The surface that this binder covers on the chemotaxis protein CheW, from a Gemmatimonadaceae bacterium, consists mainly of a proline-rich loop and neighbouring strands, where leucines lie among polar side chains. The binder is a 65-residue miniprotein.

Target sequence: MGSTRTLLFRVGERVYGCDIAAVREIVPFRPATRLPGAPPYVLGLINLRGILTTVLDLGGWLEPERSPAEGGSIVLVDHGARHVGLAVDEMLDVQGIVPEPLGDVASGRGGVLKGVGRMDETVVILLDVSTLVEQVLA

Starting binder: GYPYIKFYLPPPAEILDEDLDEEVRERKIYEFGKIIKKELIELGFYRKVEVRFKDNEFVVRVILR

Folding the sequences together gives this model.
Amino acid sequence: MGSTRTLLFRVGERVYGCDIAAVREIVPFRPATRLPGAPPYVLGLINLRGILTTVLDLGGWLEPERSPAEGGSIVLVDHGARHVGLAVDEMLDVQGIVPEPLGDVASGRGGVLKGVGRMDETVVILLDVSTLVEQVLA
Amino acid sequence: GYPYIKFYLPPPAEILDEDLDEEVRERKIYEFGKIIKKELIELGFYRKVEVRFKDNEFVVRVILR
Repeated sequence: MGSTRTLLFRVGERVYGCDIAAVREIVPFRPATRLPGAPPYVLGLINLRGILTTVLDLGGWLEPERSPAEGGSIVLVDHGARHVGLAVDEMLDVQGIVPEPLGDVASGRGGVLKGVGRMDETVVILLDVSTLVEQVLA
Repeated sequence: GYPYIKFYLPPPAEILDEDLDEEVRERKIYEFGKIIKKELIELGFYRKVEVRFKDNEFVVRVILR
């Protein structure tokens, strides 16, 4: 039972984490070109040095009534050949987190919420980035 | 047919470089236009994607799925 190096970030009032191995890069938030017909949580496209990246509003996906993201950071993730960024409100830290399963409670968001952990006294909600991207960009 | 919806994408900075050879610029424009079309089709929101370059921007026209 060991810890996993976990990237920690805040969305709204909650702290989330994902495996740092899934993270390619972190950049400051920047406006995306809106994509007609896309769901509200798809902010749009950005061009990062010739690479088109789809930016997802993680807060908007988790809490649909929330206003669209306008700041913070974008966590760039590797997912096959897909270039995806997750807009988050604040980057926090990288720490070893010991995951605990959600138990028999239905997996949140189709397996996107894979468990919980702790950063000192704060509960961390652990995300499976690959599952999240697959569900958002089906 | 179905109506097109138009939007714009900024080009990579190298395409806007005034010192770039014209034939190289045209080739880079063509290649990046193909990248735009491929990526947009793969997102799954559109049944048709048309890409042109005009006035230093990529002009994208799509038909929703």

All structures and binding outcomes here come from computation, and none has been measured.

At the start, binder Ile5, Phe7, Phe45, Tyr46 and Leu64 gather around the target loop from Leu35 to Pro39. Binder Leu9 lies against target Thr33 and Leu45, while the binder's first helix sets Phe32, Ile36 and Glu39 against target Leu52. Every edit is to the binder, and each mutant is built from and compared with the baseline, the best design up to that point.

The first mutant has serine in place of Glu39, isoleucine in place of Leu40 and histidine in place of Leu64. The old residues respectively rest on target Leu52, graze target Leu35 and Leu45, and meet target Gly37. Binding-wise, the mutant is predicted to be severely impaired. No reliable bound structure emerges, so the loss cannot be traced to any one edit.

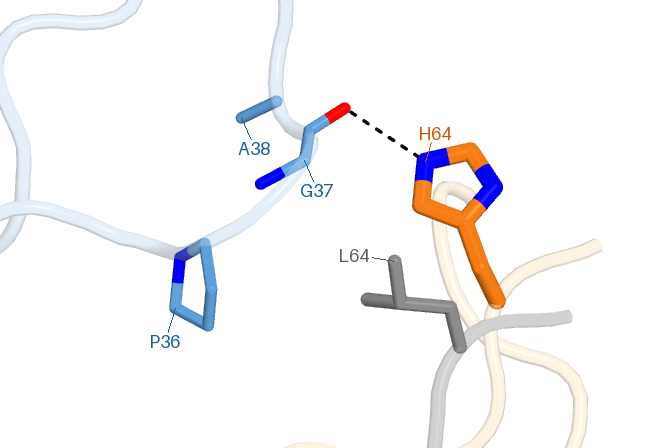
Histidine in place of Leu64 near target Pro36, Gly37 and Ala38, with the old side chain gray, the new one orange and the target blue. Each close-up shows one of several predicted models, with close polar atoms joined by dashes; the description keeps to bonds found in a majority of the models.

Next come leucine in place of Phe7, alanine in place of Phe32 and tryptophan in place of Leu40. Phe7, on the first strand, covers target Leu35 and Pro36, Phe32 covers target Gly50 and Leu52, and Leu40 makes only glancing contact. Modelled target engagement falls far below the baseline, with no dependable placement of the binder. Removing two interface rings while adding bulk elsewhere may spoil the fit.

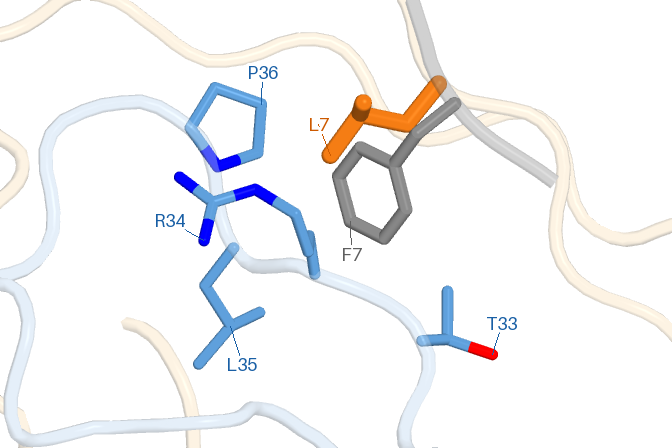
Leucine in place of Phe7, beside target Thr33 to Pro36.

Now take leucine in place of Phe32, asparagine in place of Leu43 and valine in place of Phe45. Besides the Phe32 contacts, this involves those of helical Leu43 with target Thr54 and Leu137, and of loop residue Phe45 with target Ala38 and Pro39. Against the target, the mutant is predicted to perform far worse. Its position is uncertain, plausibly because nonpolar surface shrinks in several places at once.

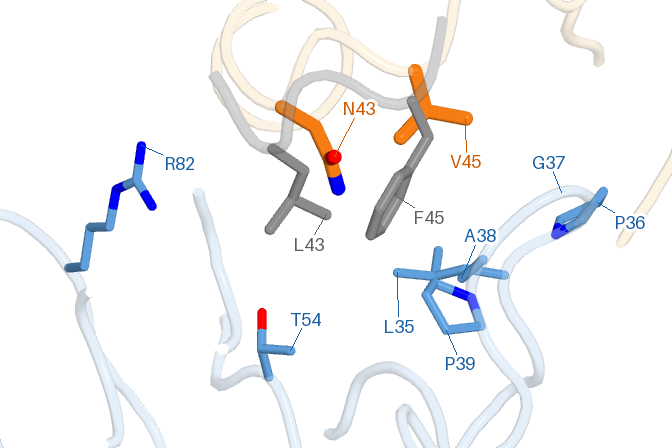
Asparagine in place of Leu43 and valine in place of Phe45, with target Leu35 to Pro39, Thr54 and Arg82.

Tryptophan in place of Phe45 and tyrosine in place of Leu64 alter side chains that together cover target Gly37 to Pro39. Predicted affinity is compromised, and no convincing complex forms. The larger rings may be hard to accommodate along this loop, though either edit could be responsible.

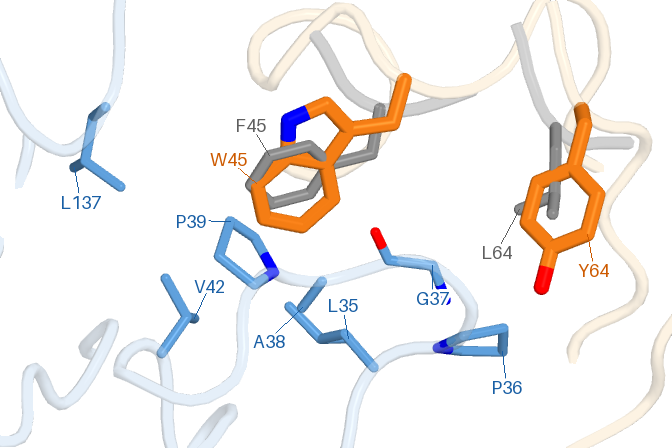
Tryptophan in place of Phe45 and tyrosine in place of Leu64, around target Leu35 to Pro39, Val42 and Leu137.

Aspartate in place of Glu23 shortens a helix residue that has no lasting contact with CheW. Predicted binding is essentially unchanged, and the edit is not kept. Aspartate also stays clear of the target. Binder Leu43 loses its packing against target Thr54, apparently at little cost.

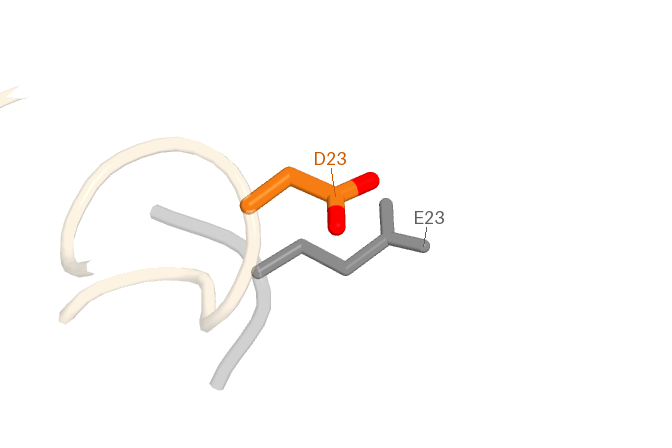
Aspartate in place of Glu23, with no target residue near enough to draw.

The next mutant combines leucine in place of Glu42, isoleucine in place of Val60 and lysine in place of Leu64. Glu42, on the helix, brushes target Arg82. On the third strand, Val60 has no steady partner in the target and Leu64 lies on target Gly37. Computed engagement improves, and all three edits enter the baseline.

The new side chains themselves touch little: Leu42 brushes target Arg82, Lys64 skims target Pro36 and Gly37, and Ile60 stays out of the interface. Elsewhere, binder Pro12 now meets target Gly50, binder Ile35 meets target Leu52, and binder Glu39 hydrogen-bonds to target Thr54, while binder Leu43 loses its packing there. A small shift in how the binder sits may explain the gain, but no single edit can be credited.

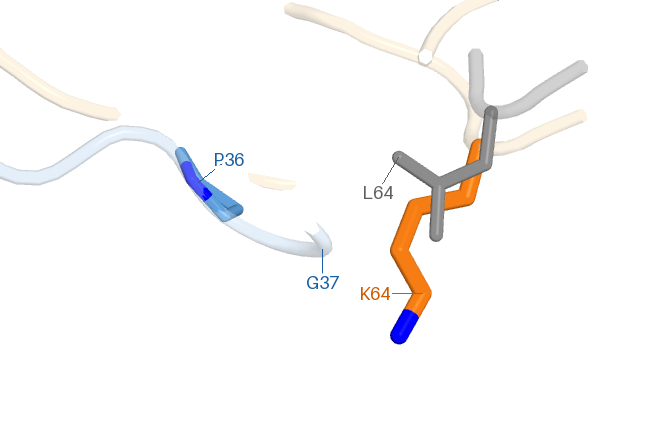
Lysine in place of Leu64, beside target Pro36 and Gly37.

Consider leucine in place of Phe7 with arginine in place of Ile35. In this baseline Phe7 spans target Thr33, Leu35 and Pro36, and Ile35 rests on target Leu52. The mutant is expected to perform far worse. Leu7 no longer packs against target Leu35, Arg35 only grazes target Leu52 and His83, and binder Glu39 loses its hydrogen bond to target Thr54 and a salt bridge to target Arg82. Both nonpolar packing and polar pairing seem to suffer.

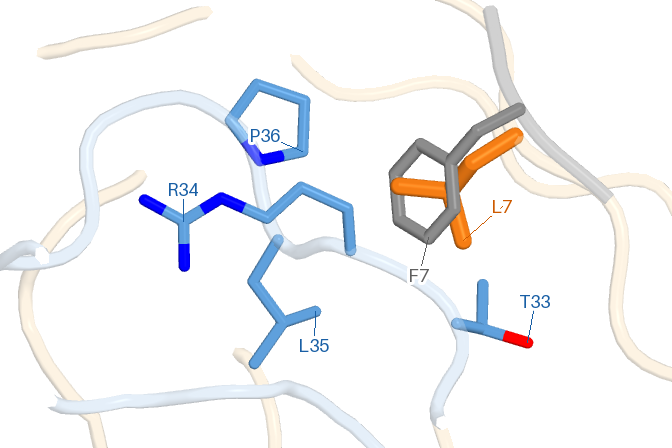
Leucine in place of Phe7, facing target Thr33, Arg34, Leu35 and Pro36.

Isoleucine in place of Leu9 comes with valine in place of Ile36. Leu9 packs from the first strand onto target Thr33 and Leu45, while Ile36 now touches target Leu52 only lightly. Computed affinity is reduced. Val36 does settle against target Leu52, but Ile9 draws back from its partners, and the bond from binder Glu39 to target Thr54 disappears. Branching nearer the backbone may suit position 9 poorly.

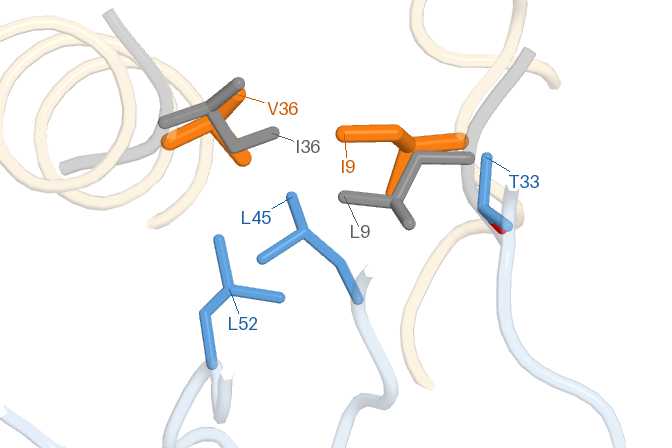
Isoleucine in place of Leu9 and valine in place of Ile36, with target Thr33, Leu45 and Leu52.

Aspartate in place of Glu23 returns on the current baseline, where this position is still off the interface. Binding-wise, the prediction is about the same, and the edit is dropped. No contacts change, as seems reasonable for a distant swap that preserves charge.

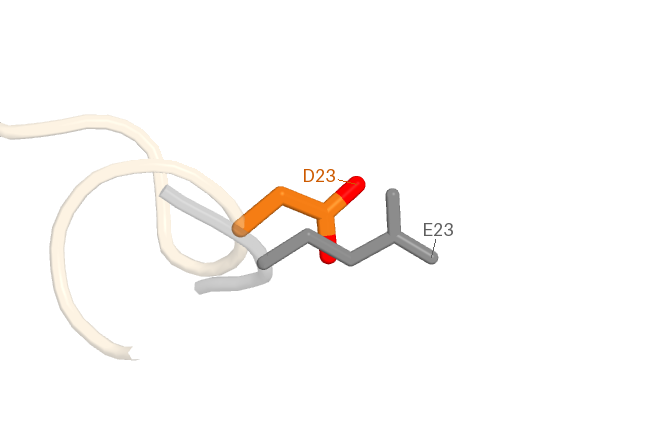
Aspartate in place of Glu23, too far from the target for any of its residues to appear.

Glutamine in place of Glu26 removes a charge from another helix position without a stable target contact. Modelled engagement is comparable to the baseline, which stands. Glutamine finds no partner either, suggesting that this charge matters little to the interface.

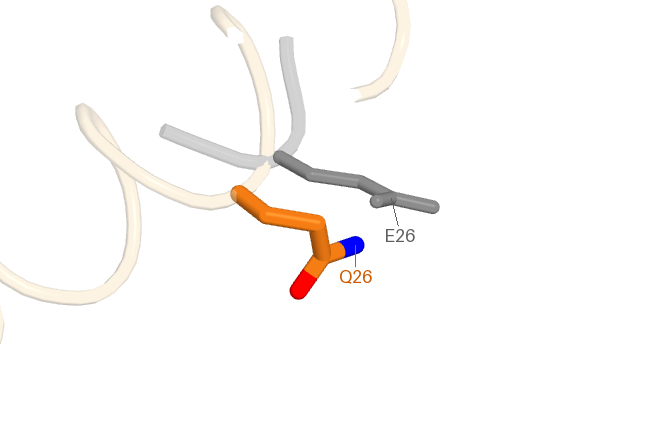
Glutamine in place of Glu26, with no target residue in drawing range.

Another mutant carries aspartate in place of Phe7, serine in place of Phe32 and tyrosine in place of Leu43. The phenylalanines cover the target's loop and its Gly50 and Leu52, while Leu43 skims target Leu35, Thr54, Arg82 and Leu137. Against the target, predicted performance is far worse, and the binder has no trustworthy placement. Small polar groups are probably poor substitutes for rings on these largely nonpolar patches, though the tyrosine may also contribute.

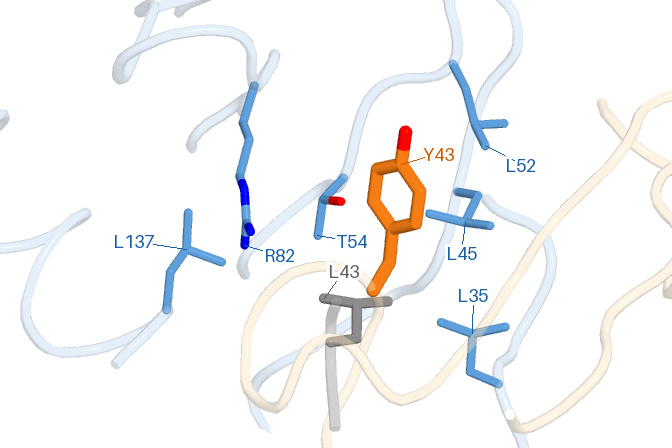
Tyrosine in place of Leu43, among target Leu35, Leu45, Leu52, Thr54, Arg82 and Leu137.

Asparagine in place of Pro12 is paired with serine in place of Phe32. Pro12, in a loop, lies against target Asn47 and Gly50, next to the patch under Phe32. Expected affinity is badly compromised. Asn12 keeps only faint contact, Ser32 has no steady contact, and binder Glu39 loses its polar links. The pair of edits appears to loosen the helix beyond the edited sites.

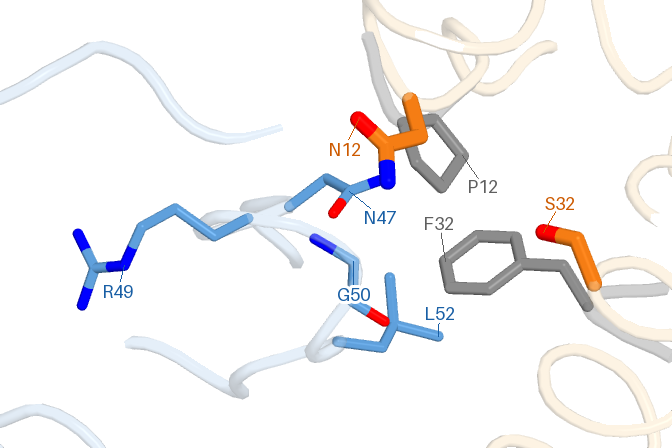
Asparagine in place of Pro12 and serine in place of Phe32, near target Asn47, Arg49, Gly50 and Leu52.

Methionine in place of Lys64 changes a residue that skims target Pro36 and Gly37. Predicted binding is much the same, so lysine stays. Methionine packs more fully against both residues, which suggests that closer contact at this position is worth little by itself.

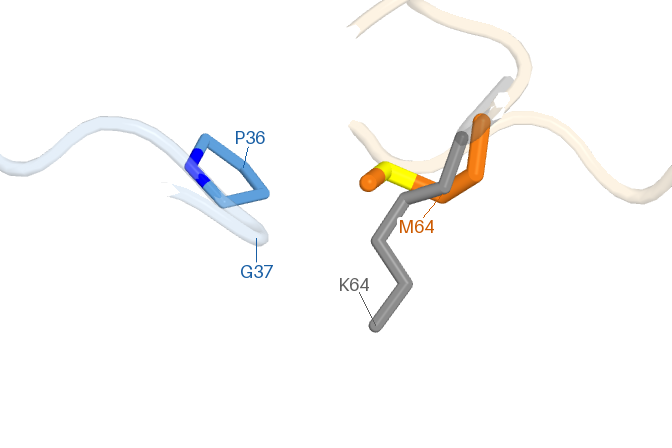
Methionine in place of Lys64, beside target Pro36 and Gly37.

Next are tyrosine in place of Phe7, valine in place of Ile36 and arginine in place of Tyr46. Phe7 covers the target loop, and Ile36 grazes target Leu52. Tyr46, in a binder loop, both lies against target Pro36 and hydrogen-bonds to its backbone. Modelled engagement is sharply reduced. Tyr7 and Val36 still pack against the target, but Arg46 holds no steady contact, and binder Ile5 and Phe45 lose packing on the target loop. Position 46 is a likely culprit, although this mutant does not isolate it.

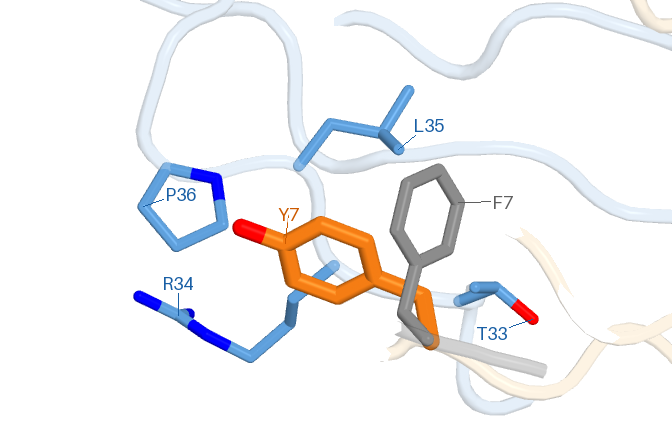
Tyrosine in place of Phe7, alongside target Thr33 to Pro36.

Tryptophan in place of Tyr46 alters only this partner of target Pro36. The mutant is predicted to perform worse than the baseline. Tryptophan retains the packing and the backbone hydrogen bond, and even reaches target Leu35, so the contacts do not explain the decline.

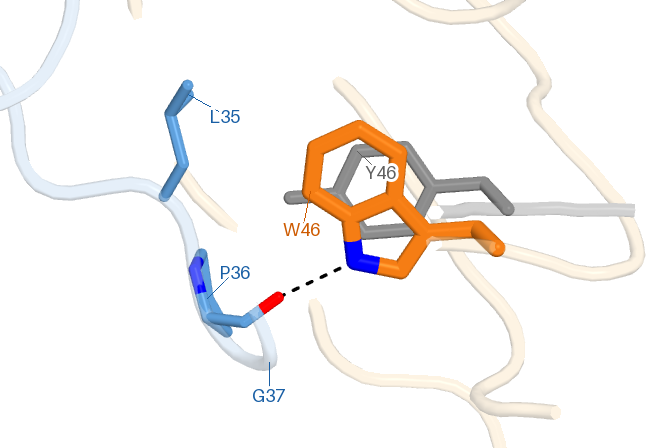
Tryptophan in place of Tyr46, with target Leu35, Pro36 and Gly37.

Valine in place of Arg25 and proline in place of Glu39 both fall in the helix. Arg25 is off the interface, whereas Glu39 rests on target Leu52, hydrogen-bonds to target Thr54 and pairs with target Arg82. Computed affinity drops steeply, with no reliable complex. Proline is the likelier cause, since it removes the carboxylate and tends to disrupt helices.

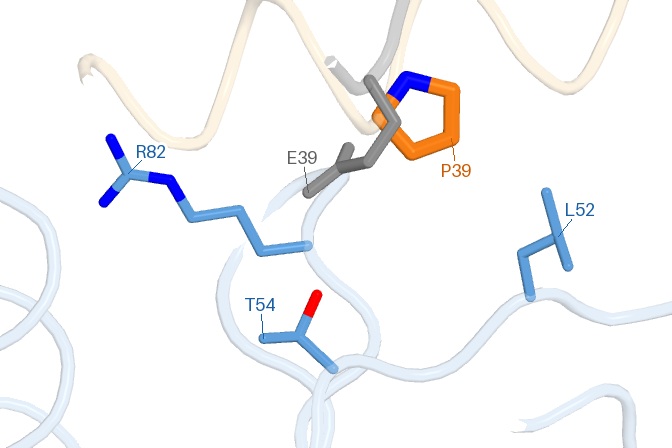
Proline in place of Glu39, opposite target Leu52, Thr54 and Arg82.

Phenylalanine in place of Tyr46 removes just the hydroxyl from the residue bonded to target Pro36. Binding-wise, the mutant is predicted to be greatly impaired. The hydrogen bond is gone, the ring only brushes target Leu35 and Pro36, and binder Glu39 loses its salt bridge. The hydroxyl probably fastens the ring to the loop and helps position the rest of the binder.

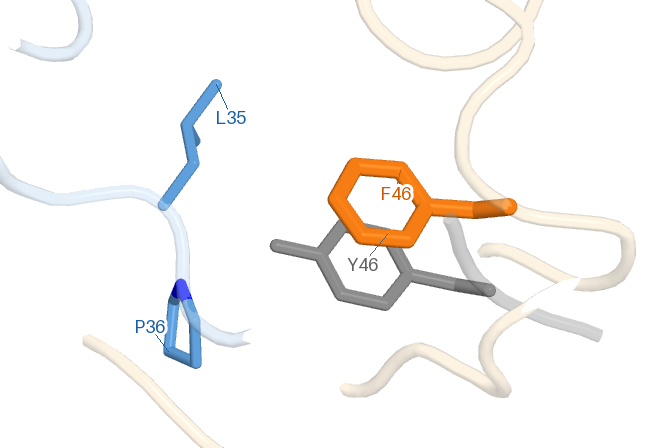
Phenylalanine in place of Tyr46, near target Leu35 and Pro36.

Now take aspartate in place of Glu31 with histidine in place of Phe32. Glu31 has no regular contact with CheW, while its helix neighbour covers target Gly50 and Leu52. Predicted engagement improves, and both edits join the baseline. His32 forms a hydrogen bond to target Asn47, and Asp31 stays off the interface. A ring that can also bond to an amide is the likely advantage, although the edits are not tested separately.

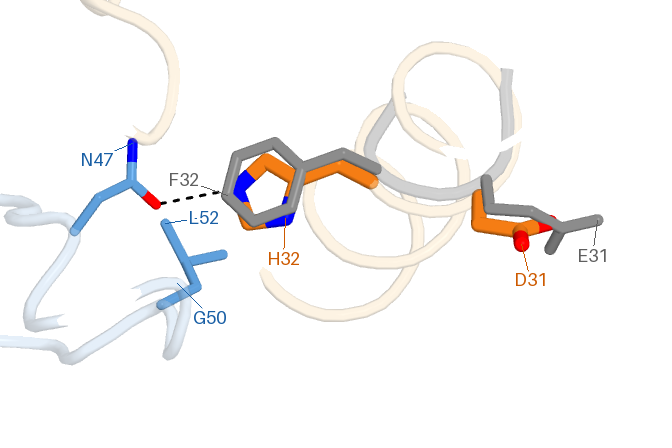
Histidine in place of Phe32 and aspartate in place of Glu31, with target Asn47, Gly50 and Leu52.

Histidine in place of Leu9 changes the strand residue lying on target Thr33 and Leu45. Against the target, the mutant is predicted to perform better, and the edit is kept. His9 preserves that packing, extends it to target Ile46, Asn47 and Leu52, and hydrogen-bonds to target Thr33 and Asn47. Its flat ring and polar nitrogens seem well matched to this mixed surface.

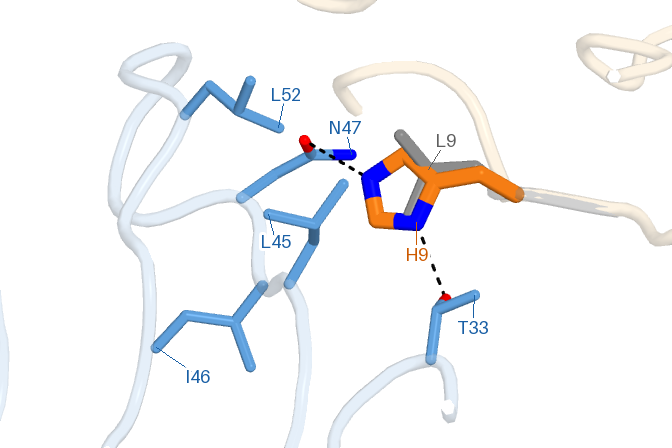
Histidine in place of Leu9, among target Thr33, Leu45, Ile46, Asn47 and Leu52.

This last mutant is the best design overall and is predicted to bind far better than the start. Its new residues are His9, Asp31, His32, Leu42, Ile60 and Lys64.

Final binder: GYPYIKFYHPPPAEILDEDLDEEVRERKIYDHGKIIKKELILLGFYRKVEVRFKDNEFVIRVIKR

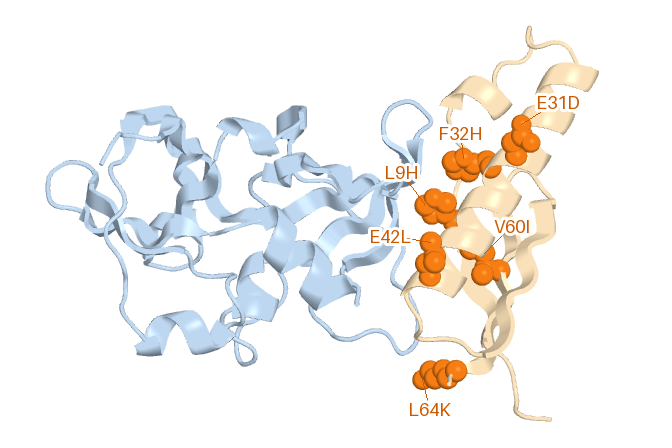
The whole final complex, with the target pale blue, the binder pale orange and side chains that differ from the start as orange spheres.

Along the target's proline-rich loop, the predictions favor aromatic side chains at binder positions 7, 45 and 46, supported by Ile5 and Leu40. The clearest preference is for Tyr46, which combines packing with a hydrogen bond to the backbone of target Pro36. Around target Asn47, they favor rings that can hydrogen-bond, binder His9 and probably His32, joined by backbone bonds from binder Pro10 and Pro11 and packing from Pro12. On the helix, the favored design covers target Leu52 with nonpolar Ile35 and Ile36 and offers the acidic Glu39 to target Thr54 and Arg82.

Binder positions 23 and 26 tolerate conservative edits, and position 64 accepts lysine or methionine. The predictions disfavor phenylalanine or tryptophan at binder position 46. On the less direct evidence of combined edits, they also argue against losing the ring at 7, 32 or 45, putting arginine at 35, or giving up the carboxylate at 39.